# Nanobody mutations at the surface of an ABM domain protein

A methionine on a β-strand of the target offered a binder both a flexible, nonpolar side chain to rest against and a backbone available for hydrogen bonding. Nearby helices added further hydrophobic residues, a lysine and an aspartate. The target was an ABM domain-containing protein from Alphaproteobacteria, possibly a single domain of it, and the binder was a nanobody. All structures and binding effects described here were computed, not measured, and may be mistaken.

Target sequence: MDDQTLEIVTFKTVSDASPDAVLVAGQGILPWLHAQPGFLSRHLGQAEDGQWVDCVRWETKADAFAAADAIMSAPGAAAFMGVIEPGSVVMRHYHVTLAA

Starting nanobody: QVQLQESGGGLVQAGGSLRLSCAASGRASELLMTGWFRQAPGKEREFVAAIGRIFGSIKYVDSVKGRFTISRDNSKNTVYLEMNSLKPEDTAVYYCGANEVYYGGMPLLGIYDYWGQGTQVTVSS

Residues are numbered sequentially along each chain, without an antibody numbering scheme. In the starting model, the nanobody's CDR1 reached target Lys61, Phe65 and Met91, while CDR2 met Ala68, Asp69, Met72, Met81, Val89 and Met91. CDR3 ran alongside the target from Val89 to Arg92. Each round made one mutation in the current lead, initially the starting nanobody, and was judged against that lead.

## Round 1: Arg53Val

Arg53Val, in CDR2, made the nanobody less likely to bind, by the model. The arginine had formed a salt bridge with Asp69 on a target helix. Valine, short and uncharged, only grazed that residue and target Ala68. Loss of the charge pair was the probable cause, and the starting design remained the current lead.

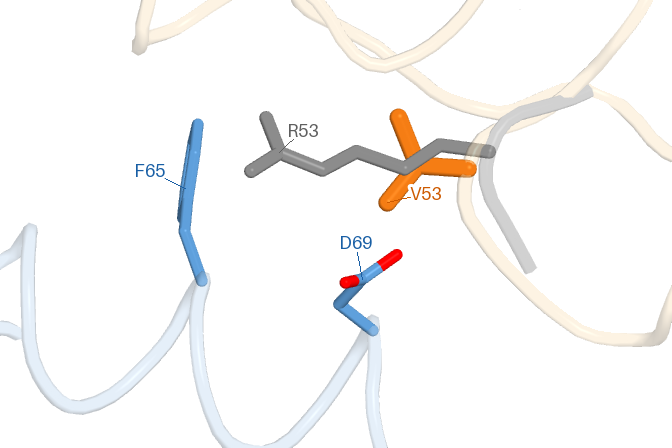
Arg53Val near target Phe65 and Asp69, with the old side chain in gray, the new one in orange and target residues in blue. Here and below, any dashes link polar atoms that lie close in one sampled model; the text goes by what most predictions agree on, which may be fewer bonds.

## Round 2: Gly104Met

The predicted effect of Gly104Met, in CDR3, was strongly negative. Gly104 had made a backbone-to-backbone hydrogen bond with target Val89, whereas the variant could not be placed on the target with confidence. Glycine permits close approach and backbone angles that other residues disfavor, and either property may have mattered. The mutation was discarded.

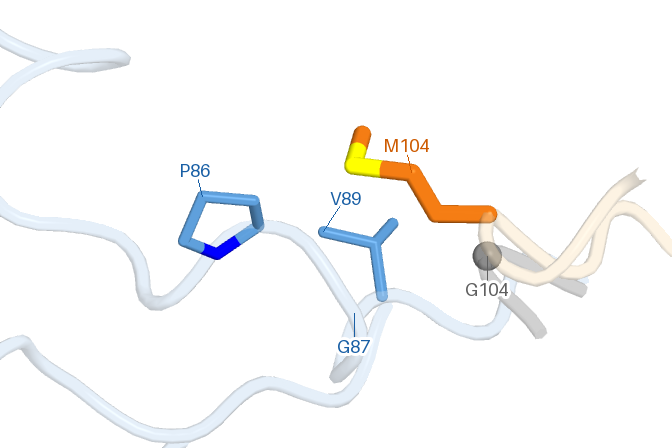
Gly104Met beside target Pro86, Gly87 and Val89.

## Round 3: Ile54Val

With Ile54Val in CDR2, the model judged binding more likely. Valine kept isoleucine's contacts with target Ala68 and Met91 despite having one carbon fewer. Around it, binder Leu32 gained contact with target Phe65, and binder Phe55 exchanged target Met72 for Met91. The smaller branched side chain may have let its neighbors settle more favorably. This variant became the current lead.

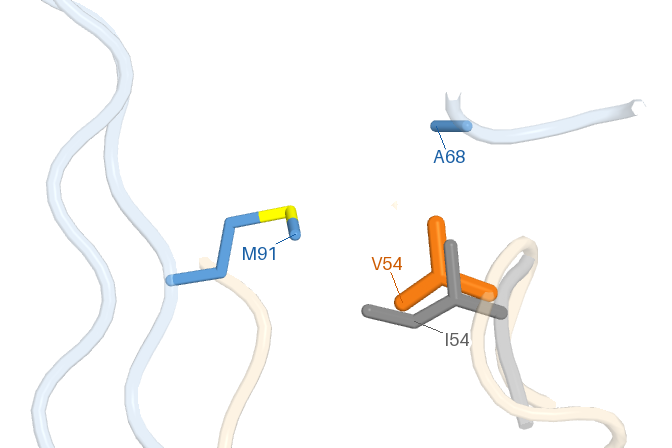
Ile54Val with target Ala68 and Met91.

## Round 4: Ser29Glu

Ser29Glu, in CDR1, left the predicted likelihood of binding about the same. Serine had only brushed target Phe65, and glutamate did likewise, its charge finding no partner. The position appeared peripheral to the interface, and the current lead kept its serine.

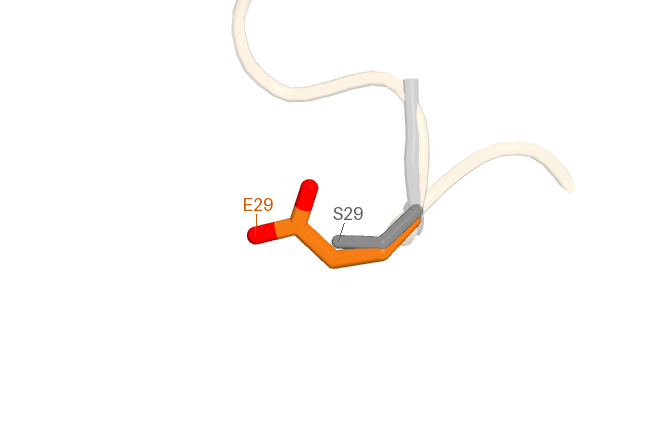
Ser29Glu, with no target residue close enough to be drawn.

## Round 5: Tyr102Val

After Tyr102Val in CDR3, the nanobody was far less likely to bind, according to the model. Tyrosine had rested against target Val89 while its backbone hydrogen-bonded to that of target Met91. No reliable binding position emerged for the variant. Valine could in principle make the same backbone bond, which suggested that the large aromatic side chain helped hold CDR3 in place. Tyr102 was retained.

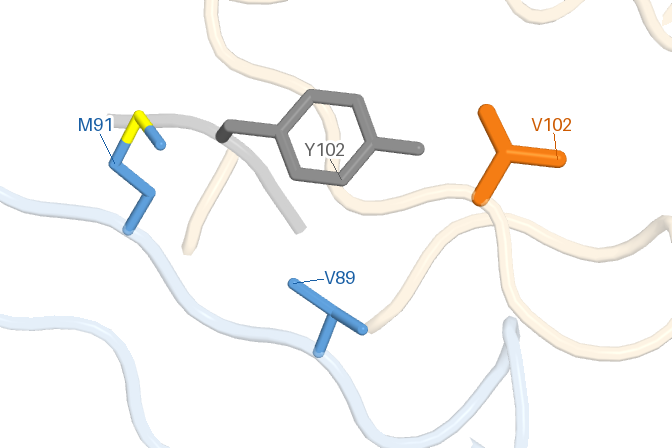
Tyr102Val near target Val89 and Met91, with the variant laid onto the earlier design's pose.

## Round 6: Val54Leu

Val54Leu, in CDR2, had a negative predicted effect. Valine had contacted both Ala68 and Met91 of the target, but leucine kept only Met91. Binder Phe55 also shifted from target Met91 back to Met72. Leucine is as large as the original isoleucine but branches farther from the backbone, so the three variants suggested that a compact shape fitted best here. The current lead was unchanged.

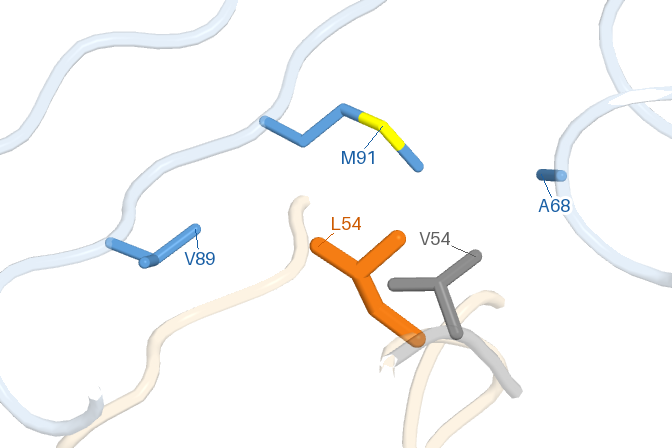
Val54Leu among target Ala68, Val89 and Met91.

## Round 7: Leu32His

Predicted binding became much less likely with Leu32His in CDR1. Leucine had lain against target Phe65 and Met91. Histidine kept Phe65 and reached target His93, forming a hydrogen bond there, but lost Met91. Binder Phe55 also left Met91 for target Met72. The new hydrogen bond apparently could not compensate for placing a polar ring in a hydrophobic patch, and the mutation was rejected.

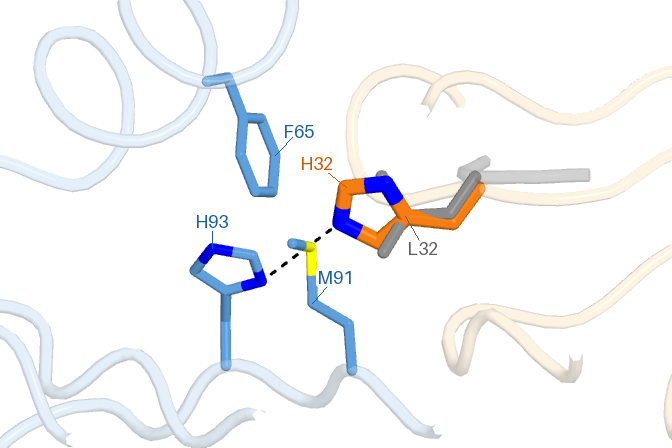
Leu32His with target Phe65, Met91 and His93.

## Round 8: Gly104Pro

For Gly104Pro, in CDR3, the predicted effect was large and negative. Proline contacted target Gly87 and Ser88, and binder Asn74 gained a hydrogen bond to target Asp69, but glycine's backbone bond to target Val89 disappeared. Proline has no amide hydrogen to donate, and its ring restricts the backbone, so it was probably ill suited to this close pairing of the chains. Gly104 stayed.

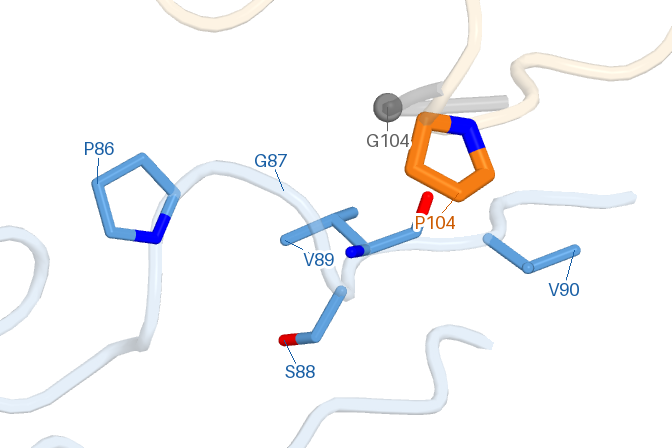
Gly104Pro alongside target Pro86, Gly87, Ser88, Val89 and Val90.

## Round 9: Gly105Arg

By the model, Gly105Arg in CDR3 made binding neither more nor less likely to any notable degree. Both glycine and arginine made only glancing contact with target Gly87. Unlike its neighbor at 104, this position seemed to have room for a long side chain, although arginine found no use for it. The mutation was not carried forward.

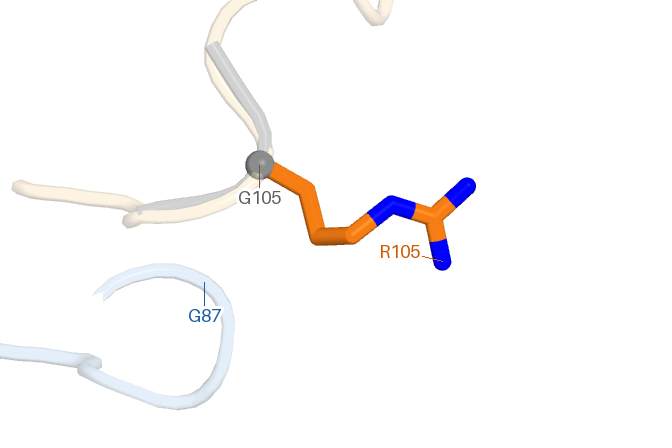
Gly105Arg near target Gly87.

## Round 10: Gly104Met

Gly104Met, now made in the Val54 background, again left the nanobody far less likely to bind in the model. This time the variant could be placed, and methionine merely skimmed target Gly87 and Val89, without glycine's backbone hydrogen bond to Val89. Since methionine does have an amide hydrogen, the likelier problem was its bulk or its backbone preferences, an explanation that also fitted proline. The current lead stood.

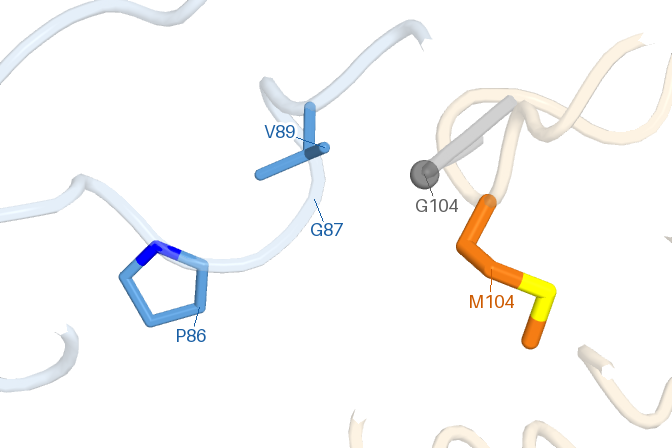
Gly104Met in the Val54 background, with target Pro86, Gly87 and Val89.

## Round 11: Arg53Asn

The model gave Arg53Asn, in CDR2, a negative effect. In the current lead, arginine lay against target Phe65 as well as pairing with target Asp69. Asparagine made little contact with either, although binder Phe55 picked up target Met72. A short, neutral polar group seemed unable to replace arginine's reach and charge, and it was not adopted.

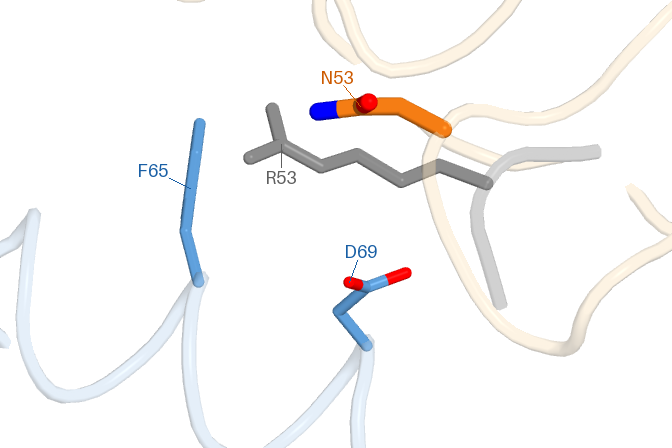
Arg53Asn with target Phe65 and Asp69.

## Round 12: Arg53Trp

Arg53Trp, at the same CDR2 position, produced a design much less likely to bind, by the model. Tryptophan lost both the Phe65 contact and the salt bridge, only grazing target Asp69. Binder Leu32 lost target Met91, while binder Phe55 moved off target Val89 and gained Ile71 and Met72. Beyond removing the charge, the rigid ring may have displaced its neighbors, which would account for the larger penalty. Arg53 was kept.

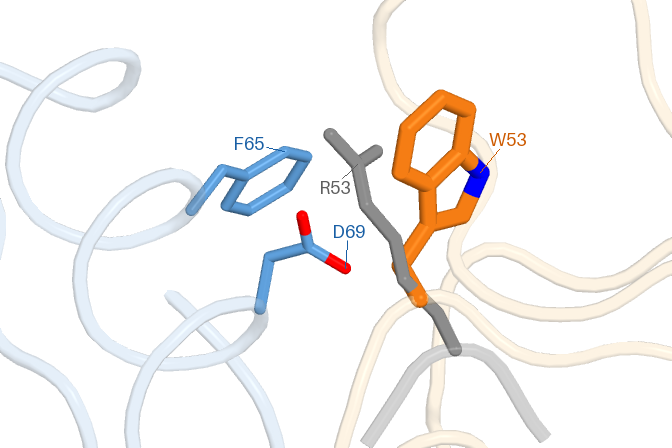
Arg53Trp with target Phe65 and Asp69.

## Round 13: Gly105Glu

The predicted effect of Gly105Glu, in CDR3, was positive. Like glycine, glutamate only brushed target Gly87, and the differences lay elsewhere. Binder Phe55 gained target Ile71 and Met72 while leaving Val89 and Met91, and binder Val54 lost target Ala68. Binder Arg27 also came near the similarly charged target Lys61.

These contacts did not clearly explain the gain, since Phe55 had moved in a similar way with Arg53Trp. Arginine at 105 had made no difference, so simply replacing glycine was apparently not enough. The variant, carrying Val54 and Glu105, became the current lead.

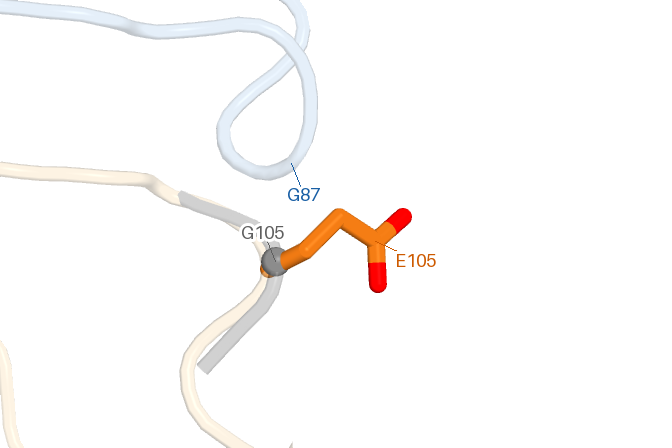
Gly105Glu near target Gly87.

## Round 14: Phe55Ser

Phe55Ser, in CDR2, lowered the modelled likelihood of binding. The phenyl ring had nestled among Ile71, Met72 and Met81 on the target's helices, whereas serine reached only Met72. A small polar side chain presumably left much of this nonpolar surface uncovered. The current lead retained Phe55.

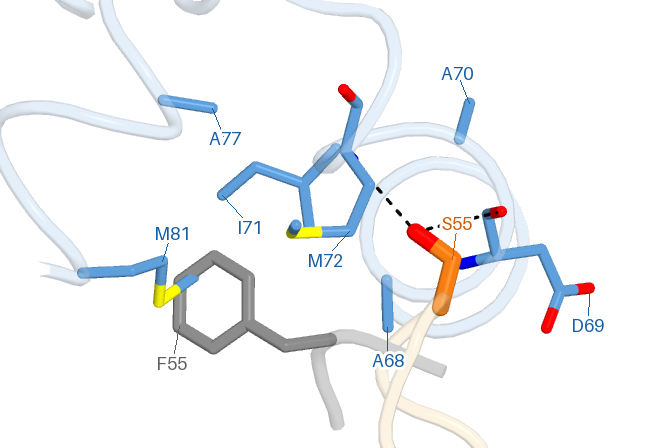
Phe55Ser with nearby target residues, including Ile71, Met72, Ala77 and Met81.

## Round 15: Glu30Asp

Little changed in the prediction with Glu30Asp in CDR1. The shorter aspartate gave up glutamate's close packing against target Lys61 but preserved the salt bridge to it. Side-chain length therefore seemed unimportant as long as the charge pair survived. Glu30 remained in the current lead.

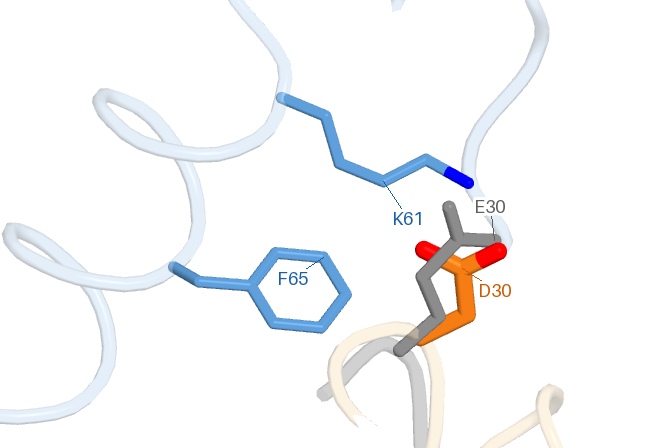
Glu30Asp with target Lys61 and Phe65.

## Round 16: Arg53Gly

With Arg53Gly in CDR2, the nanobody was predicted to be less likely to bind. Removing the side chain abolished the contact with target Phe65 and the salt bridge to target Asp69. Binder Leu32 also lost a contact it had been making with target His93. Binder Arg27 moved away from target Lys61, but any relief of repulsion was apparently insufficient. As with the other replacements, the missing charge pair was the likely common cause, and the mutation was dropped.

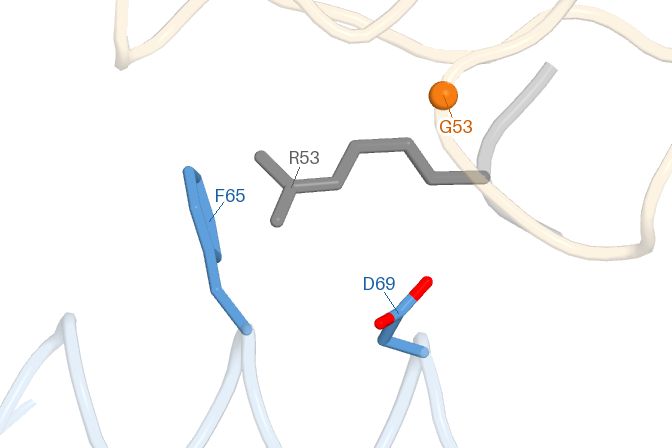
Arg53Gly with target Phe65 and Asp69.

## The resulting design

The best design overall carried Ile54Val and Gly105Glu. By the model, it was more likely to bind than the starting nanobody, and its interface was predicted with confidence.

Final nanobody: QVQLQESGGGLVQAGGSLRLSCAASGRASELLMTGWFRQAPGKEREFVAAIGRVFGSIKYVDSVKGRFTISRDNSKNTVYLEMNSLKPEDTAVYYCGANEVYYGEMPLLGIYDYWGQGTQVTVSS

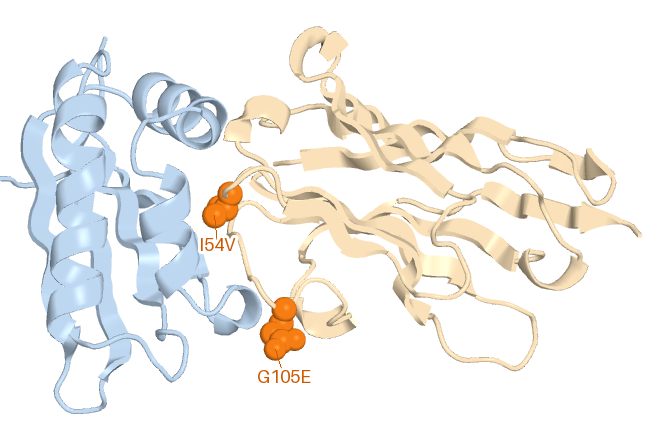
The whole final complex, with the target in pale blue, the binder in pale orange and the side chains that differ from the start, Val54 and Glu105, as orange spheres.

## What the predictions favored at this target

Along the target stretch from Val89 to Arg92, the predictions favored a closely paired CDR3. This meant glycine at binder position 104, bonded to the backbone of target Val89, and the large ring of Tyr102, whose backbone bonded to target Met91. Methionine or proline at 104 and valine at 102 carried heavy predicted penalties. Binder Val101 and Tyr103 contacted target Arg92 and Val90, respectively, but were not varied.

The target's hydrophobic surface favored nonpolar side chains of suitable size: binder Leu32 against Phe65, Met91 and His93, a compact Val54 against Met91, and the aromatic Phe55 against Ile71, Met72 and Met81. The results argued against polar residues at 32 or 55, even where a new hydrogen bond formed, and against larger aliphatic residues at 54.

Among the charged contacts, target Asp69 favored the long, positive Arg53 over every neutral replacement tried, especially bulky tryptophan. Target Lys61 paired about equally well with glutamate or aspartate at binder position 30. At the margins, binder positions 29 and 105 tolerated charged side chains, and the predictions preferred glutamate at 105 for reasons the contacts left unresolved.